The target is thiosulfate sulfurtransferase/rhodanese-like domain-containing protein 3 isoform X1, from Rhopilema esculentum.

Target sequence: MIRAAFFILNLILVAHAGSKEEPPIGVTVEQLFELMRSEDVTLIDVREPWELSVMGKIAGSTNIQGWKLKYALSLSSGEFKKRYGISLPAKNDCNLIFHCATGGRSLKAVTLARQMGWYCSRHLLGGFKAWKEYFE

Starting nanobody, numbered sequentially along the chain: QVQLVESGGGLVQPGRSLRLSCAASGYDISNDDAAWYRQAPGKQRELVASIYNNGWTVYADSVKGRFTISRDNGKNTVYLQMNSLKPEDTAVYYCNVDGGSYWGQGTQVTVSS

Here is the predicted structure of the unmutated complex.
Amino acid sequence: MIRAAFFILNLILVAHAGSKEEPPIGVTVEQLFELMRSEDVTLIDVREPWELSVMGKIAGSTNIQGWKLKYALSLSSGEFKKRYGISLPAKNDCNLIFHCATGGRSLKAVTLARQMGWYCSRHLLGGFKAWKEYFE
Amino acid sequence: QVQLVESGGGLVQPGRSLRLSCAASGYDISNDDAAWYRQAPGKQRELVASIYNNGWTVYADSVKGRFTISRDNGKNTVYLQMNSLKPEDTAVYYCNVDGGSYWGQGTQVTVSS
């Protein structure tokens, strides 16, 4: 009886999680700023290192070059933390957010991450350029 | 298969101009970021100029005012106009698309008297 009730509860939870609507793929600068103030956001900057040196970075971001992202997201949790100094995000993490300079590369990044199982990941619309302009 | 082919390099005297071209095939560059890098003998590869998919451009300090990056999406091609060339501009110049994803073979630019 207890095992049957446990299995029925698990089936009900799985059935209720069956929404077809995908989470919004993008966040605005304002939304990202609010998330970063109120939640534990993993912000991945997929720009080339020179872009960070020349233009600056968003405080709290971690740089993973976009062309390395598939390799990076394929690492074990231990290797990812060793290499990047942050925890590998859980697959259900809705606060995994990618950005680049203008939004193009980060759209590719979030598309890849969703294909690899991070279905709730998002990217910054307008990239670092939009961030900088908002906070000028 | 994606190919980027640079052309337009050569030997020129100081003060002269060259125009480099990077023709892409097997890949449509119209919505991607593109860049020119260069590498002099014994030095690390360095950014020269970048043009983003929205038209925004960035230049290394050493080339500002002298070099202009541009693109012609109809020809699937990125350009680097290099004016007032100096001996310090001597390097192999490389085209890059999609933030390090695709690279050309390089074209030699030599600025010498």

All structures and binding effects here are computed rather than measured.

## Mutant 1: positions 50 and 54

The binder's CDR2 receives two edits, S to T at position 50 and N to D at position 54. S50 rests against the target's W50, and N54 against its T102. The pair is predicted to enhance affinity and gives the new working design. T50 keeps the tryptophan contact, while D54 forms a salt bridge with target K129, a plausible source of the gain. Binder D98 also gains packing against target K108.

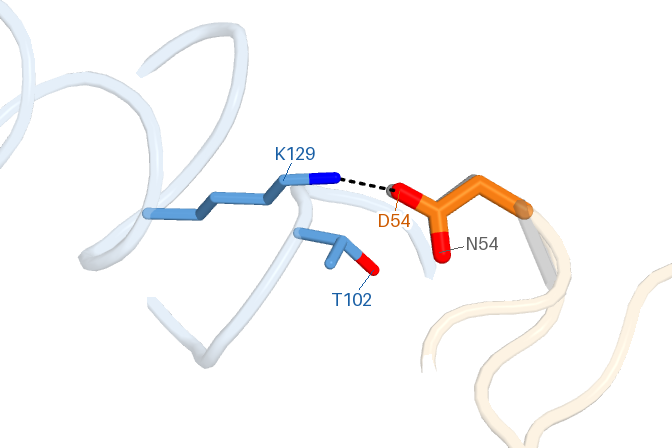
N to D at position 54 beside target T102 and K129, with the old side chain gray, the new one orange and target residues blue. Dashes in these pictures mark polar contacts in a single prediction; a bond that most other predictions lack is treated as absent in the text.

## Mutant 2: positions 31 and 100

The edits are N to G at position 31 in CDR1, which has no lasting target contact, and G to P at position 100 in CDR3, which grazes target E48 and W67. They make for a worse predicted binder. G31 remains out of contact, while P100 lies against both target residues. The contacts do not explain the decline, though either edit could alter loop flexibility.

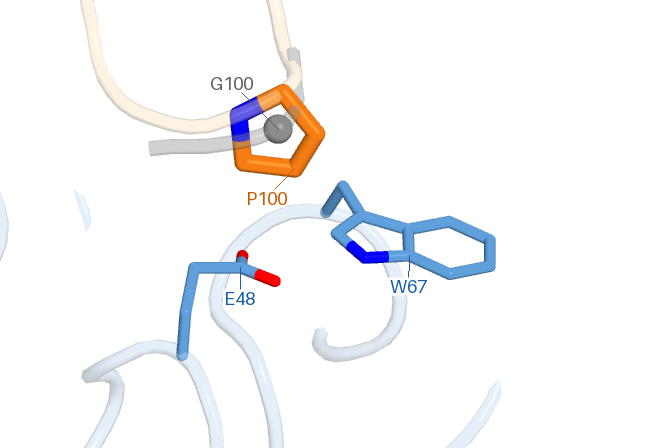
G to P at position 100, with target E48 and W67.

## Mutant 3: positions 52 and 56

This mutant carries Y to W at position 52 and W to E at position 56, both in CDR2. Y52 hydrogen-bonds to target E51 and contacts M55, A101 and T102; W56 lies against target M55 and K129. Binding is expected to fall sharply below the working design's. No reliable bound arrangement emerges. Replacing a broad aromatic ring with a charge may be costly beside methionine.

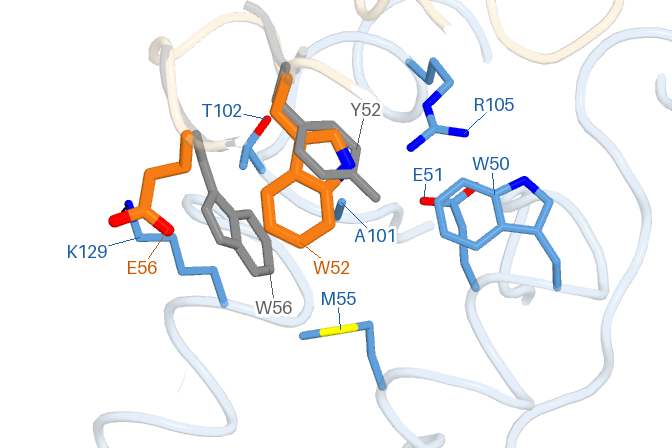
Y to W at position 52 and W to E at position 56, near target E51, M55, T102 and K129.

## Mutant 4: positions 27 and 58

Y to N at position 27 in CDR1 accompanies V to I at position 58 in CDR2. Y27 hydrogen-bonds to target K108, and V58 contacts target W50. Introducing both brings a large predicted improvement, and they enter the working design. N27 loses the contact, I58 stays against the tryptophan, and binder D54 now touches target T102. Isoleucine may fill this nonpolar patch better, although neither edit is tested alone.

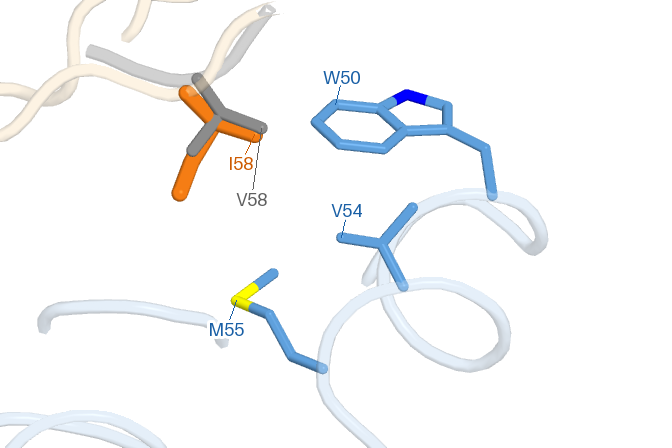
V to I at position 58, with target W50, V54 and M55.

## Mutant 5: positions 54 and 101

The edits are D to E at position 54 and S to Y at position 101 in CDR3. D54 contacts target T102 and pairs with K129, while S101 skims target W67. Together they push predicted binding steeply downward. Y101 settles against W67, but E54 keeps only the T102 contact. Binder N53 also loses its hydrogen bond to T102, and Y52 its packing against target E51, suggesting that the longer acid disturbs CDR2.

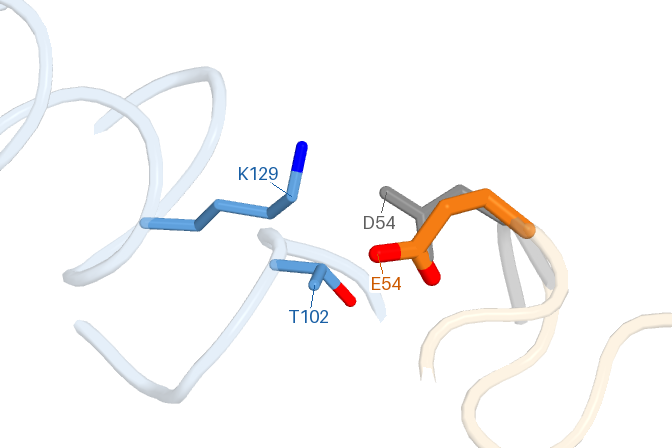
D to E at position 54, with target T102 and K129.

## Mutant 6: positions 52 and 56

Here the edits are Y to F at position 52 and W to F at position 56. Y52 hydrogen-bonds to target E51 and contacts A101 and T102; W56 spans target M55, T102 and K129. Judged against the working design, the predicted hold is far looser. The binder cannot be placed reliably. Phenylalanine lacks tyrosine's hydrogen-bonding hydroxyl and covers less surface than tryptophan, so aromatic character alone seems insufficient.

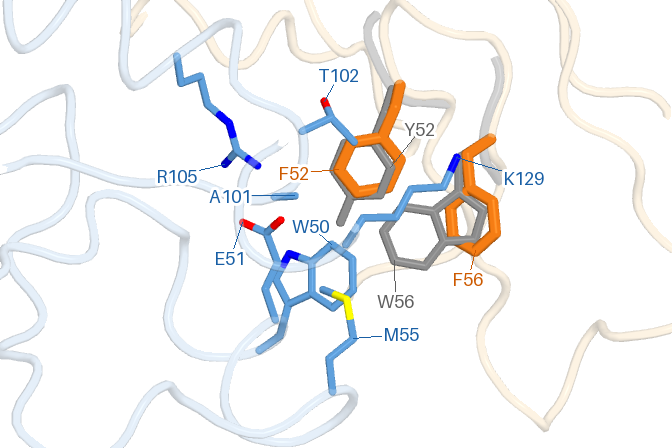
Y to F at position 52 and W to F at position 56, laid onto the earlier design's pose near target E51, M55, T102 and K129.

## Mutant 7: positions 54 and 100

D to N at position 54 is combined with G to P at position 100. D54 touches target T102 and bridges to K129, and G100 brushes target E48 and W67. The pair is predicted to reduce affinity greatly, and no dependable complex forms. Neutral asparagine cannot make the salt bridge, which may compound a cost from proline, also present in mutant 2.

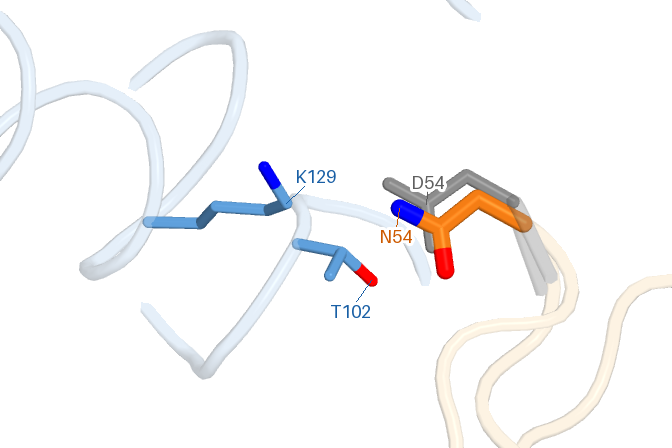
D to N at position 54, with target T102 and K129.

## Mutant 8: positions 52 and 58

The edits are Y to T at position 52, which contacts target E51, A101 and T102, and I to Y at position 58, which rests on target W50. They make for a much worse predicted binder, with no trustworthy placement. Threonine is probably too short to reach E51, and tyrosine may crowd the tryptophan.

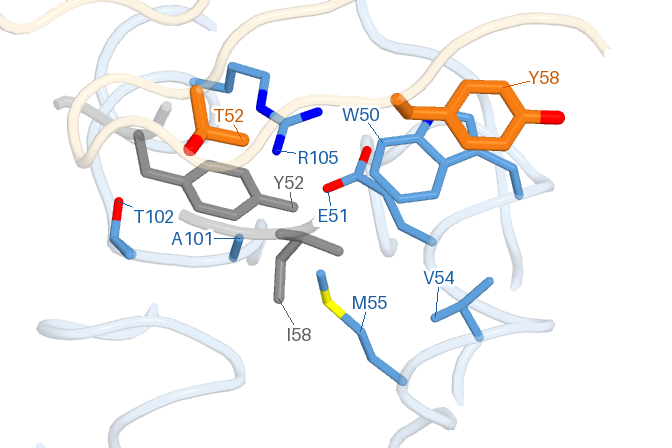
Y to T at position 52 and I to Y at position 58, near target W50, E51, M55 and T102.

## Mutant 9: positions 52 and 101

Y to W at position 52 comes with S to L at position 101. Y52 hydrogen-bonds to target E51 beside A101 and T102, and S101 only skims target W67. Binding is expected to decrease greatly relative to the working design. Yet W52 keeps these contacts and adds target W50 and M55, while L101 lies against W67. The contacts leave the loss unexplained; the extra bulk may carry a hidden cost.

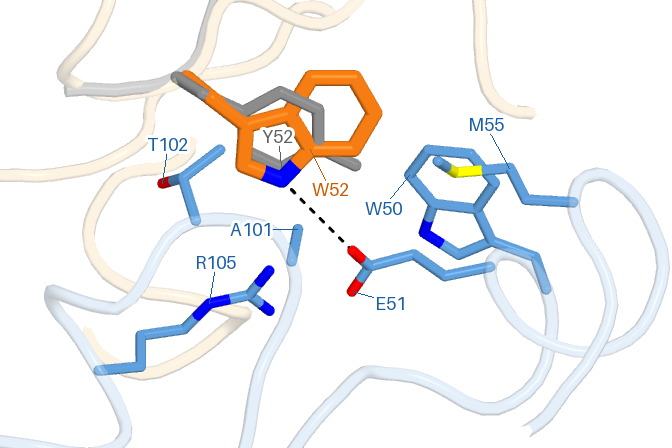
Y to W at position 52, with target W50, E51, M55, A101 and T102.

## Mutant 10: positions 32 and 99

This mutant has D to Q at position 32 in CDR1 and G to R at position 99 in CDR3. D32 forms a salt bridge with target K108, and G99 lightly touches target E48, W67 and R105. Introducing both brings a large predicted decline, and the binding geometry becomes uncertain. Removing an acid and adding a base probably suits the positive R105 and K108 poorly.

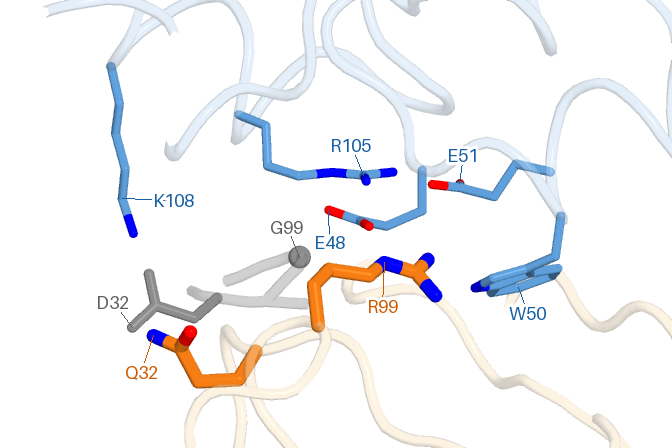
G to R at position 99 and D to Q at position 32, near target E48, R105 and K108.

## Mutant 11: positions 98 and 100

Both edits fall in CDR3: D to E at position 98 and G to Y at position 100. D98 lies against target K108 in a salt bridge, and G100 grazes target E48 and W67. The pair drives predicted binding far downward. E98 preserves the bridge and Y100 rests on W67, so the contacts offer no clear cause. Larger side chains may strain this short loop.

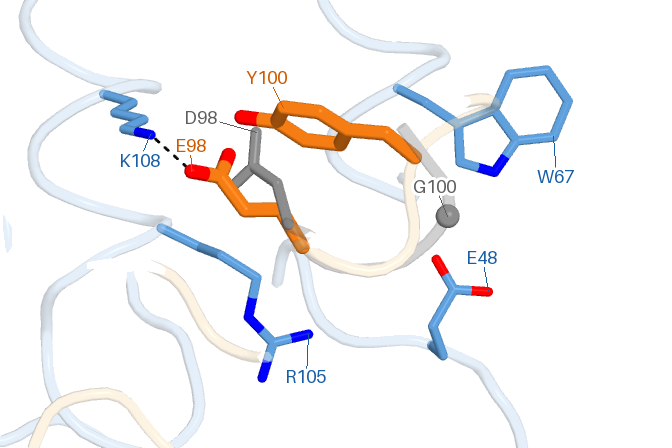
D to E at position 98 and G to Y at position 100, with target E48, W67, R105 and K108.

## Mutant 12: positions 54 and 98

The edits are D to N at position 54 and D to H at position 98, whose aspartates pair with target K129 and K108, respectively. Compared with the working design, the predicted grip is much looser. No credible complex emerges, plausibly because both lysines lose an acidic partner at once.

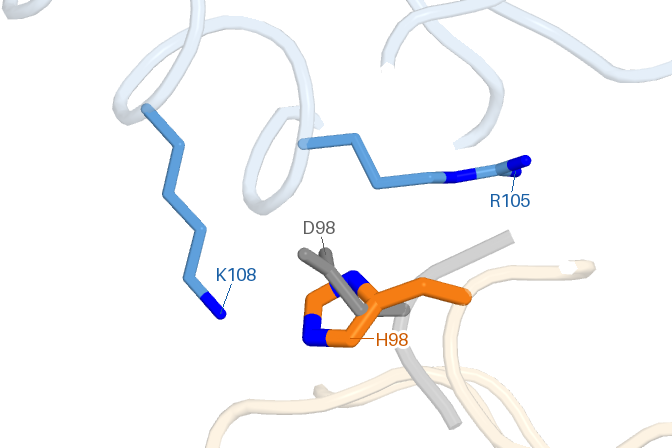
D to H at position 98, with target R105 and K108.

## Mutant 13: positions 52 and 54

Y to F at position 52 is paired with D to E at position 54. Y52 hydrogen-bonds to target E51, and D54 bridges to target K129. The prediction marks this pair as strongly affinity-reducing, with no reliable bound structure. F52 cannot donate the hydrogen bond, and E54 misses the lysine in mutant 5, so both polar anchors may be lost.

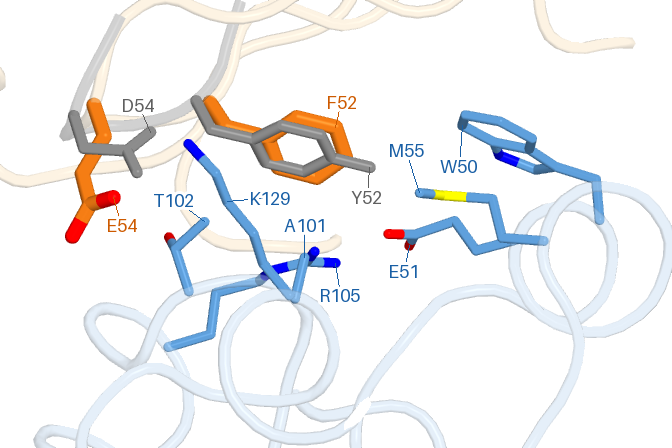
Y to F at position 52 and D to E at position 54, near target E51, T102 and K129.

## Mutant 14: positions 53 and 57

The CDR2 edits are N to S at position 53, which hydrogen-bonds to target T102, and T to P at position 57, which has no persistent target contact. The result is a far worse predicted binder. S53 scarcely reaches T102, binder D54 loses its contact there, and P57 stays out of contact. Serine may be too short, or proline may distort the backbone.

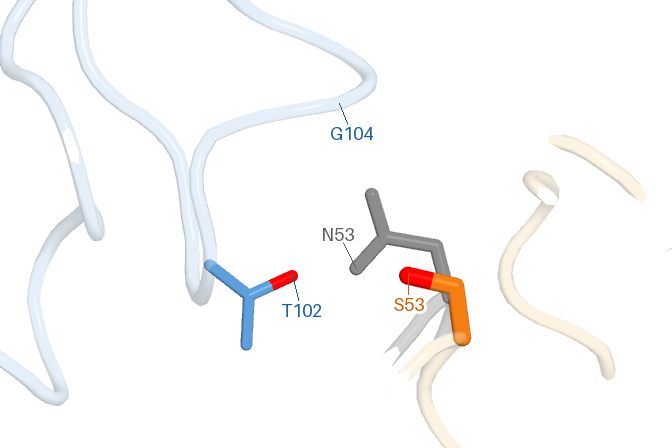
N to S at position 53, with target T102 and G104.

## Mutant 15: positions 98 and 101

This mutant carries D to V at position 98, which pairs with target K108, and S to F at position 101, which brushes target W67. Binding is expected to drop well below the working design's. V98 still touches the lysine but cannot form a salt bridge, and F101 lies against W67. The added nonpolar contact apparently cannot replace the charge pairing.

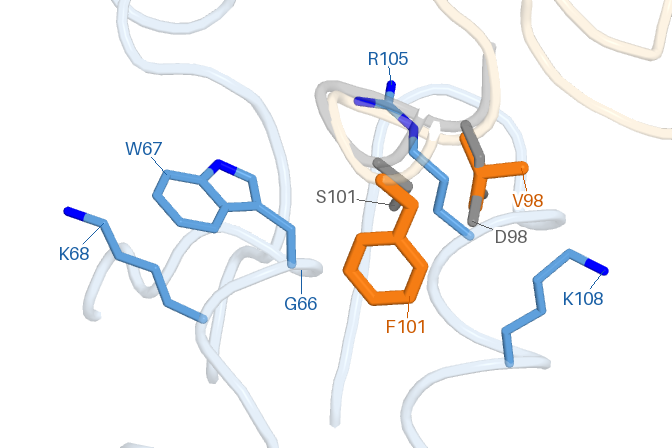
D to V at position 98 and S to F at position 101, with target W67, R105 and K108.

## Mutant 16: positions 50 and 53

The edits are T to I at position 50, which contacts target W50, and N to A at position 53, which hydrogen-bonds to target T102. Introducing them gives a steep predicted decline. I50 stays against the tryptophan, whereas A53 loses touch with the target. Together with mutant 14, this suggests that the asparagine's hydrogen bond matters.

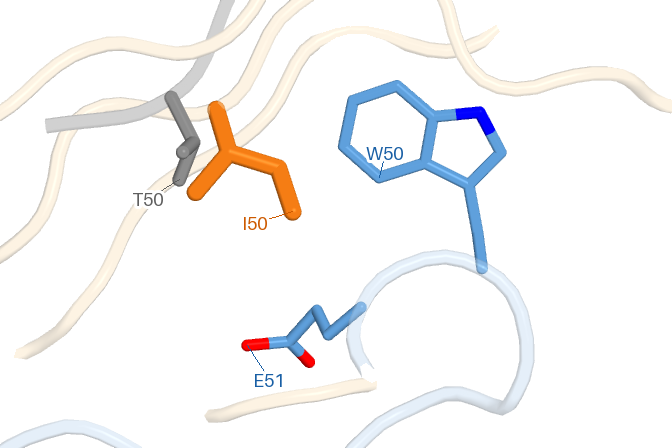
T to I at position 50, with target W50 and E51.

## Mutant 17: positions 100 and 101

G to S at position 100 accompanies S to N at position 101. Both old residues graze target W67, and G100 also brushes E48. The pair pushes predicted binding upward and joins the working design. S100 skims only W67, while N101 rests against it. Binder D98 shifts its packing from target K108 to R105 but keeps the K108 salt bridge. Modest polar side chains may suit this edge better than the bulkier, more hydrophobic ones tried earlier.

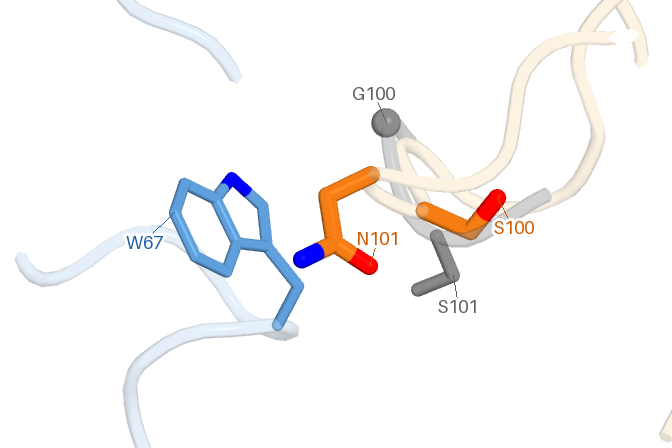
S to N at position 101 and G to S at position 100 beside target W67, with the old binder laid onto the new pose.

## Mutant 18: positions 32 and 58

The edits are D to E at position 32, which pairs with target K108, and I to L at position 58, which now contacts target W50 and M55. Judged against the working design, the predicted hold is looser. E32 and L58 preserve these contacts, so the cause is unclear; side-chain length or branching may matter.

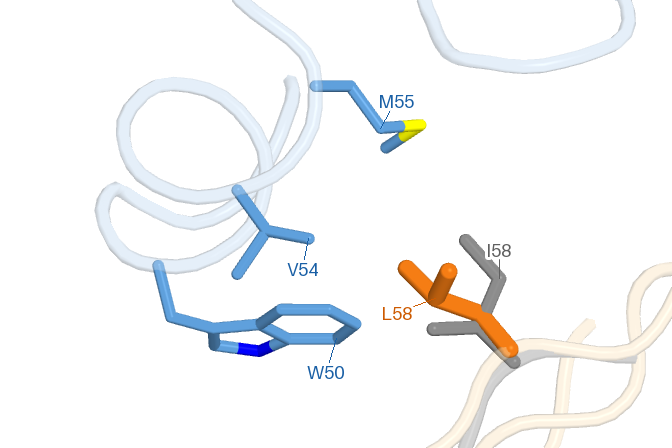
I to L at position 58, with target W50, V54 and M55.

## What the predictions favor

The best design overall is mutant 17, which retains the edits of mutants 1 and 4. Its interface is modelled with confidence, and it is predicted to bind far better than the starting nanobody.

Final sequence: QVQLVESGGGLVQPGRSLRLSCAASGNDISNDDAAWYRQAPGKQRELVATIYNDGWTIYADSVKGRFTISRDNGKNTVYLQMNSLKPEDTAVYYCNVDGSNYWGQGTQVTVSS

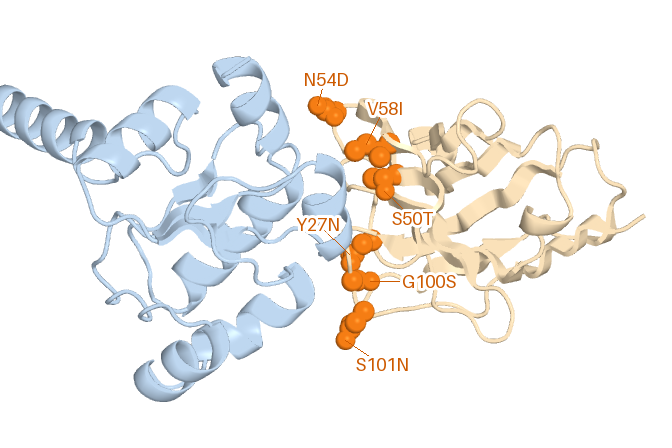
The final complex, with the target pale blue, the binder pale orange and side chains that differ from the start as orange spheres.

The predictions favor aspartates facing the target's positive residues: binder D32 and D98 with K108, D33 with R105, and D54 with K129. Around target W50, they favor binder Y37, which hydrogen-bonds to it, and the compact packing of L47, T50 and I58. In CDR2, Y52 supplies a ring and a hydrogen bond to target E51, N53 a hydrogen bond to target T102, and W56 broad contact across target M55, T102 and K129. Beside target W67, the small polar S100 and N101 are preferred.

The predictions disfavor neutralizing or lengthening the tested aspartates, replacing binder Y52, N53 or W56, and placing proline or large side chains at positions 99 to 101. Because every mutant carries paired edits, these preferences remain inferences about individual positions.